An isoleucine on a strand of the target, offering both a greasy side chain and a free backbone edge, is the most distinctive residue of this site. The target is an archaeal ACT domain-containing protein, and the binder is a 65-residue helical minibinder. Every structure and every effect on binding described here comes from computation, not experiment.

Target sequence: MTQQFEIFVQNKPGDVSRIAEALSRNSVNIRGISTDLGSPRPMVRIVTDDDASTRSALRAANMEFSEREIDVVSLPDRPGELSKVTKVLSKSGINIESMFILGTHGNNVSEVAISTDDGTRAREILSKYI

Starting binder: SEISAKQFAAMSEEDQQRYIFLQNFLSILQLEAEKASGKQRKELKAQKKQVRAKMAALIEKGANQ

That isoleucine is target I33. Binder F8 and I20 pack against it and target V16, while binder I3 and A5 pair their backbones with target I30 and V28. Farther along, binder L31, E34 and R41 meet the target's P79 to L82 stretch. Each trial is compared with the template, meaning the best design so far.

Trial 1 is E2D/I3Y/E34Q, and the modelled complex seems more loosely bound. In the template, binder E2 lies against target N29 and R31, I3 against target I30, and E34 hydrogen-bonds to the backbone of target E81. The variant cannot be placed reliably, and no single mutation can be blamed.

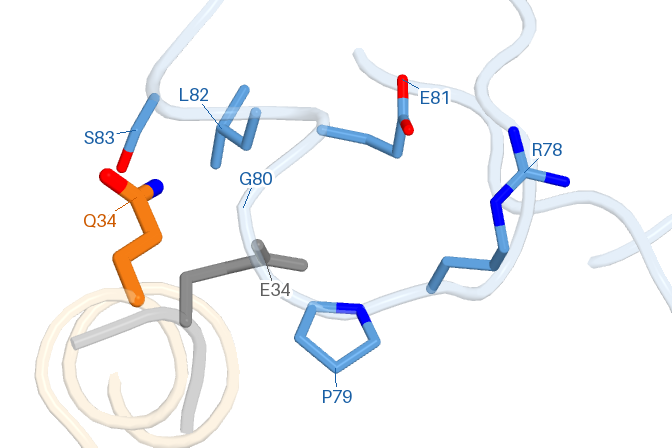
E34Q laid onto the template's pose, with the old side chain gray, the new one orange and target R78 to S83 blue. Only one of the repeated predictions is pictured each time, with dashes for its possible hydrogen bonds; only those that persist from model to model count as bonds in the text.

In trial 2, the E34K variant, the binder's predicted hold on the target is weaker. Glutamate on helix 2 can accept hydrogen bonds from backbone amides around target E81, whereas lysine only donates. That may explain the loss, though the lysine's position is uncertain.

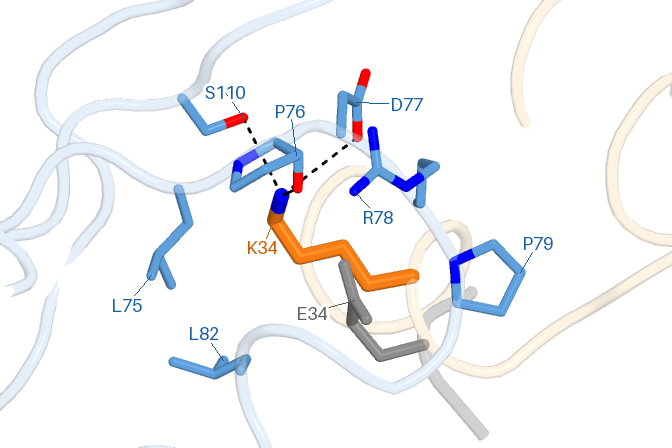
E34K with target D77, P79, L82 and S110.

Trial 3 is I20L, and the computed consequence is greatly weakened binding. Binder I20, on helix 2, nestles among target V16, I33 and T35. Leucine is similarly hydrophobic but branches one carbon farther out, so shape probably matters here, although there is no dependable pose to confirm it.

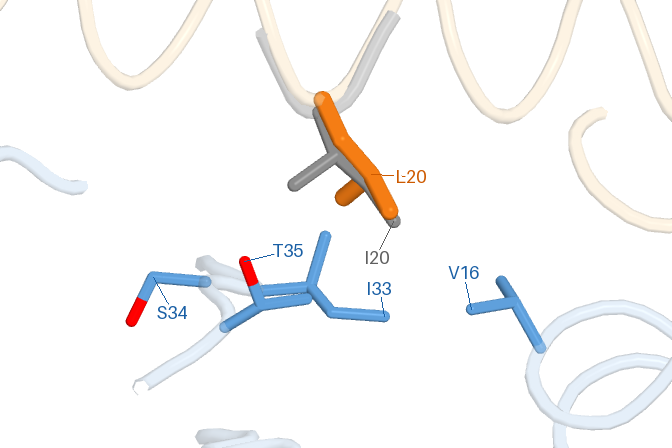
I20L with target V16, I33, S34 and T35.

Trial 4 is Q23F, which according to the structural model increases binding. Glutamine's hydrogen bond to the target I33 backbone gives way to a ring resting on target R31, G32 and F100, and binder N24 now bonds to that backbone instead. Glycine plausibly leaves room for a flat, nonpolar ring. Q23F joins the template.

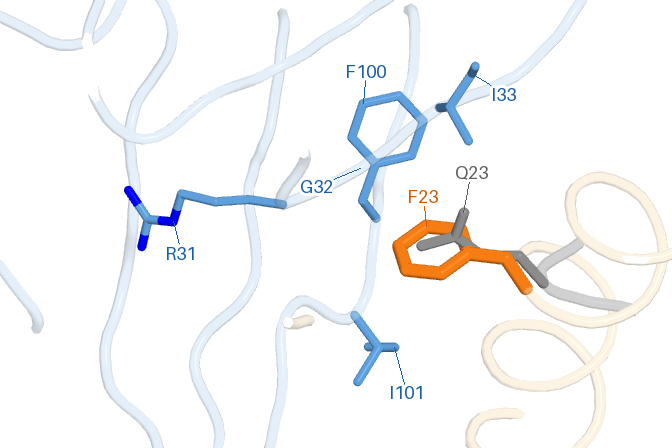
Q23F with target R31, G32, I33 and F100.

Trial 5 is E2Y, and predicted affinity goes up. The glutamate in the binder's N-terminal loop only grazes target I30. Tyrosine lies against target N29, I30, R31 and H105 and hydrogen-bonds to R31, which binder F23 no longer touches. A ring with a polar tip seems well suited to this partly polar patch, and E2Y is kept.

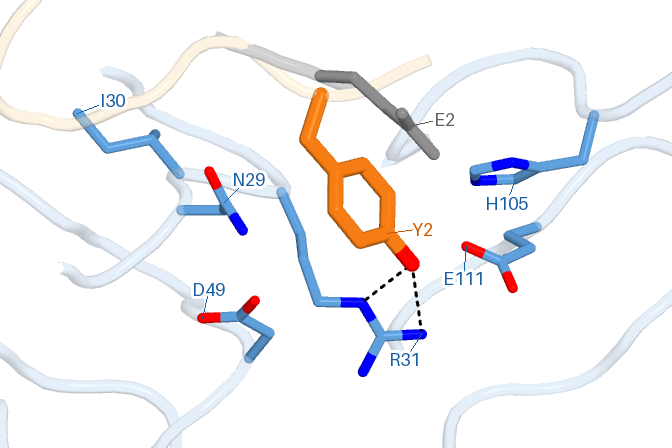
E2Y with target N29, R31, H105 and E111.

Trial 6 is N24Q/L31I/E32Q, which on this prediction would make binding about the same. Binder position 24 trades its bond to the target I33 backbone for contact with target S34, position 31 still touches target I101, and position 32 has no lasting partner either way. The template stays.

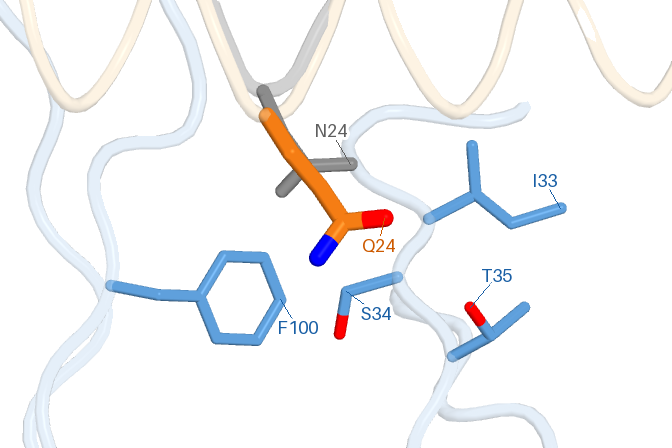
N24Q with target I33, S34 and T35.

With R52Q in trial 7, the modelled complex seems about as tightly bound. On helix 3, arginine's hydrogen bond to target T104 becomes simple packing by glutamine, suggesting that this bond is worth little. The mutation is not kept.

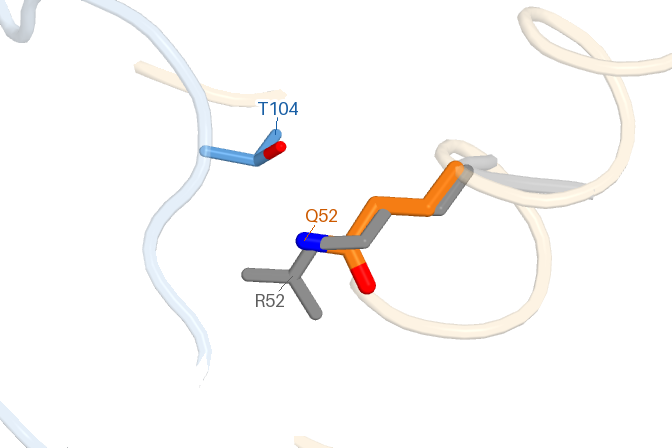
R52Q with target T104.

In trial 8, the E32Q variant, the binder's computed hold is essentially unchanged. Neither side chain engages the target steadily, so removing the charge has little to act on. Binder E32 stays.

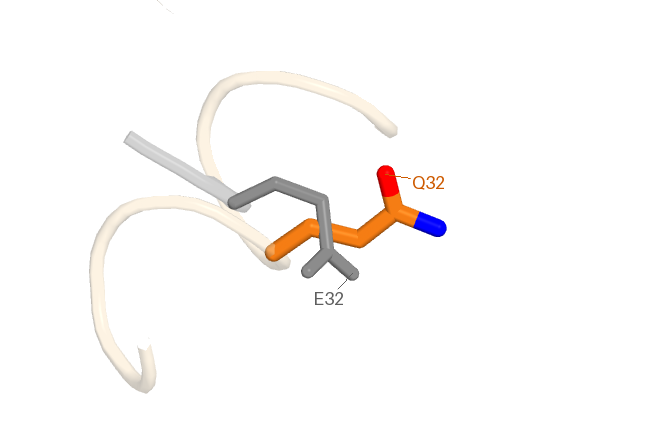
E32Q, with no target residue close enough to be drawn.

Trial 9 is N24Q/Q30K/K35F, and the predicted consequence is strengthened binding. Binder Q24 leaves the target I33 backbone, touches target S34 and this time hydrogen-bonds to both the backbone and side chain of target T35. Binder K30 gives up glutamine's bonds to target D77 and S110 and merely brushes the surface, while position 35 has no steady contact before or after.

Q24 looks like the natural explanation, but it brings no evident gain in trial 6's combination, so the credit belongs to the set. All three mutations enter the template.

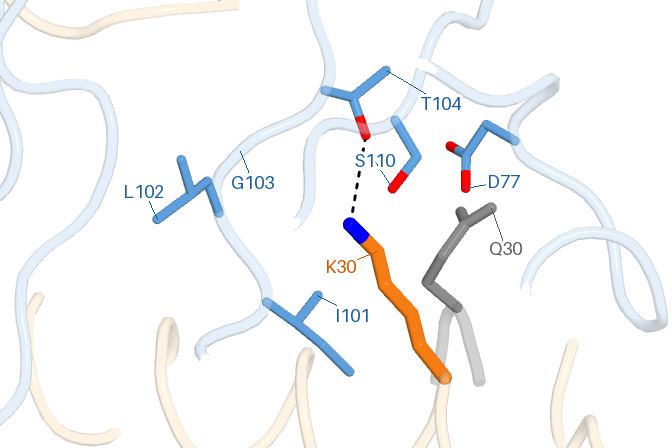
Q30K with target D77, I101, T104 and S110.

Trial 10 is E34S, which according to the model decreases binding. In this template, binder E34 lies against target P79, G80 and L82, and bonds to the backbone of target G80 and S83 and to the S83 hydroxyl. Serine retains only a backbone pairing with G80 and contact with L82. A target helix begins here, so a carboxylate probably caps its exposed amides in a way serine is too short to copy.

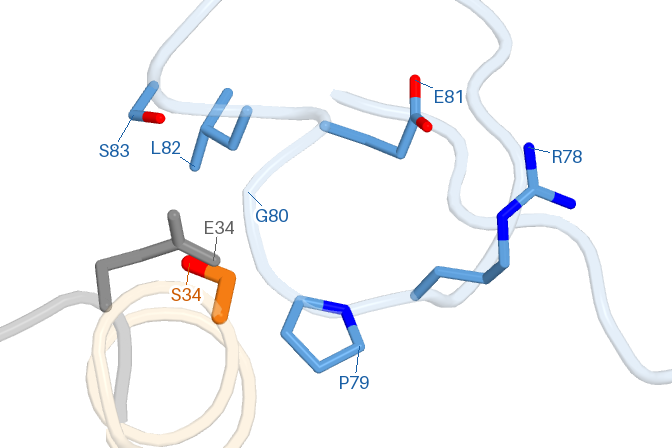
E34S with target P79, G80, L82 and S83.

Trial 11 is K30V, and predicted affinity is roughly flat. Valine settles against target I101 and V109, where lysine makes only glancing contacts, but binder Q24 loses its bond to the target T35 side chain. Either the changes offset each other or position 30 matters little. The template keeps lysine.

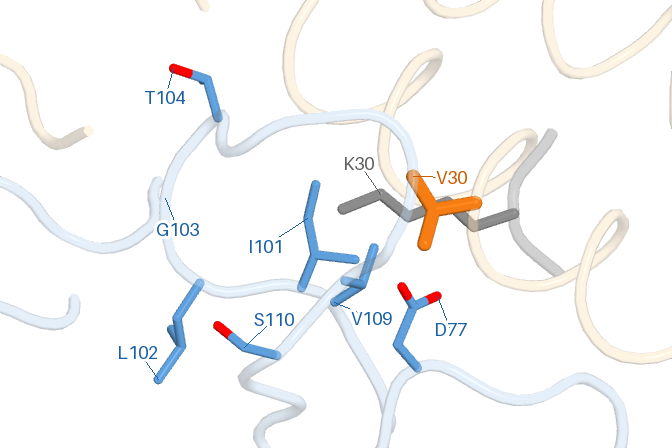
K30V with target D77, I101, V109 and S110.

Trial 12 is Q24M, which on this prediction would make binding weaker. Methionine still touches target S34 but makes neither hydrogen bond to target T35. Since the side chains are similar in size, the amide is probably what counts along this strand.

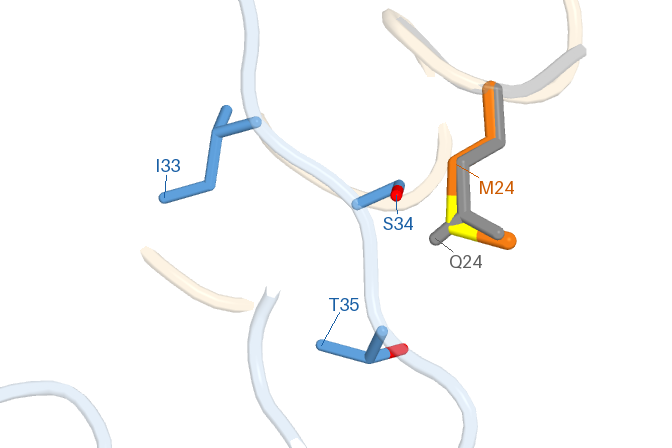
Q24M with target I33, S34 and T35.

With K6M/Q16W/Q24L in trial 13, the modelled complex seems far more loosely bound. In the template, binder K6 rests on target S24 and binder Q16 on target S17. Leucine cannot reproduce glutamine's bonds to target T35, and tryptophan may be too bulky, but without a trustworthy pose the causes cannot be separated.

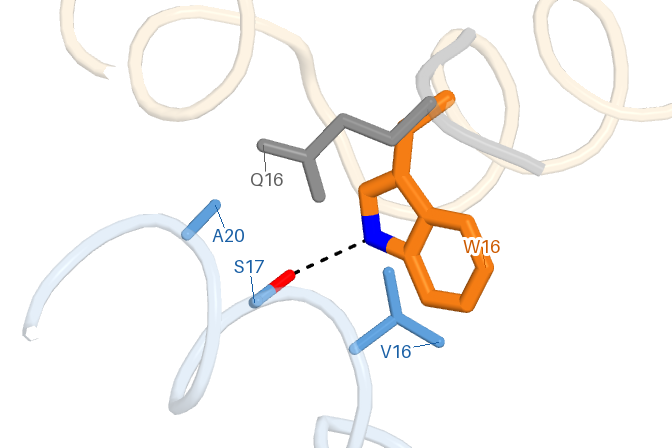
Q16W with target V16, S17 and A20.

In trial 14, the Y2R/A9Y/K30R variant, the binder's predicted hold is much weaker. Binder Y2 bonds to target R31 and E111 in the template, A9 sits against target A20, and K30 hardly engages. Arginine beside target R31 could be repelled, and tyrosine could crowd A20. Both are guesses, because the variant finds no convincing placement.

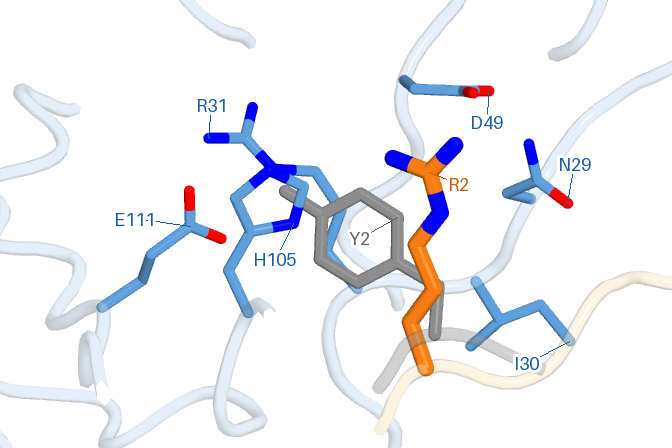
Y2R laid onto the template's pose, with target N29, R31, H105 and E111.

Trial 15 returns to R52Q, and the computed consequence is weakened binding. In the current template, binder R52 forms a salt bridge with target D77, and glutamine makes no steady contact in its place. Compare trial 7, whose template has binder Q30 and K48 engaging D77. Those contacts disappear in trial 9, so the same mutation probably costs more because arginine has inherited the job.

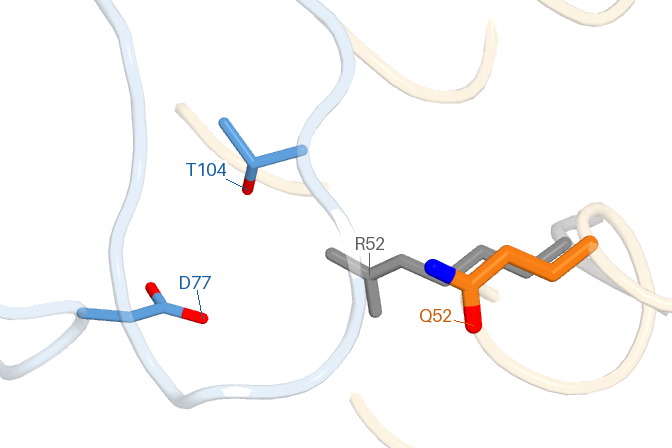
R52Q with target D77 and T104.

Trial 16 is Q16K/F23A/E34K, which according to the model sharply decreases binding. Binder K16 adds contact with target V16 and A20 and a bond to target S17. However, binder A23 only skims target I33, whereas phenylalanine covers target G32, L102 and G103. Binder K34 abandons the helix start for a salt bridge with target D77 and a bond to target S110. Losing the ring and the cap fits earlier trials, though their shares are unknown.

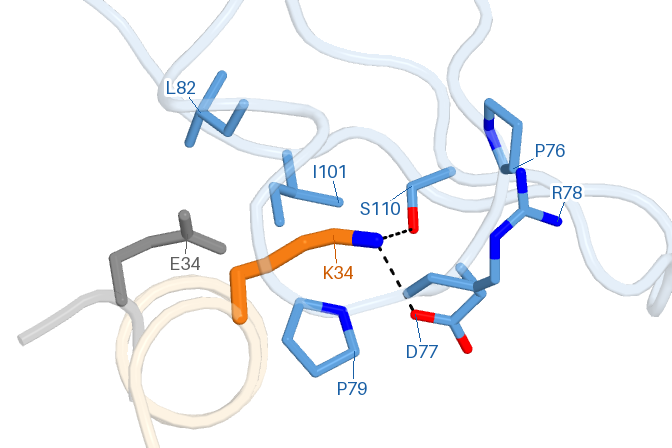
E34K with target D77, P79, L82 and S110.

The best design overall is the template from trial 9, carrying E2Y/Q23F/N24Q/Q30K/K35F. It is predicted to bind far better than the start, with a confidently modelled interface.

Final binder: SYISAKQFAAMSEEDQQRYIFLFQFLSILKLEAEFASGKQRKELKAQKKQVRAKMAALIEKGANQ

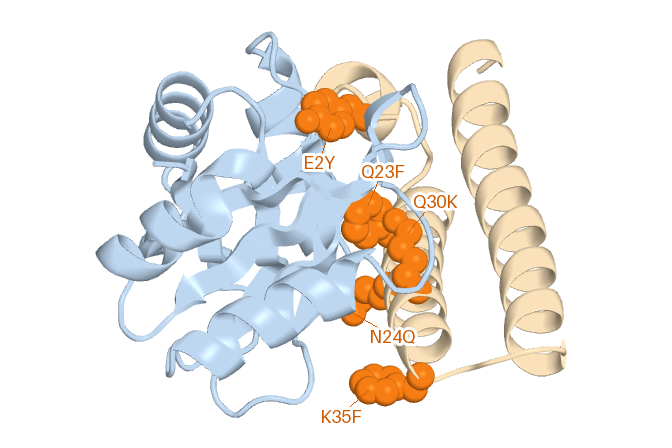
The whole final complex, with the target pale blue, the binder pale orange and side chains that differ from the start as orange spheres.

So what does this target want? The predictions favor a hydrophobic center of binder F8 and I20 over target V16 and I33, with backbone pairing from binder I3 and A5, though of these only I20 is probed alone. They favor aromatics at two binder positions: tyrosine at 2, against target R31 and H105, and phenylalanine at 23, over target G32.

The preferred polar anchors are glutamine at binder 24 for target T35, glutamate at 34 for the helix start around target G80 to S83, and arginine at 52 when it can reach target D77. Binder positions 30 and 32 tolerate the single swaps tried. The models argue against leucine at 20, a nonpolar side chain at 24, serine or lysine at 34, and removing a charge before checking what it pairs with in the current template.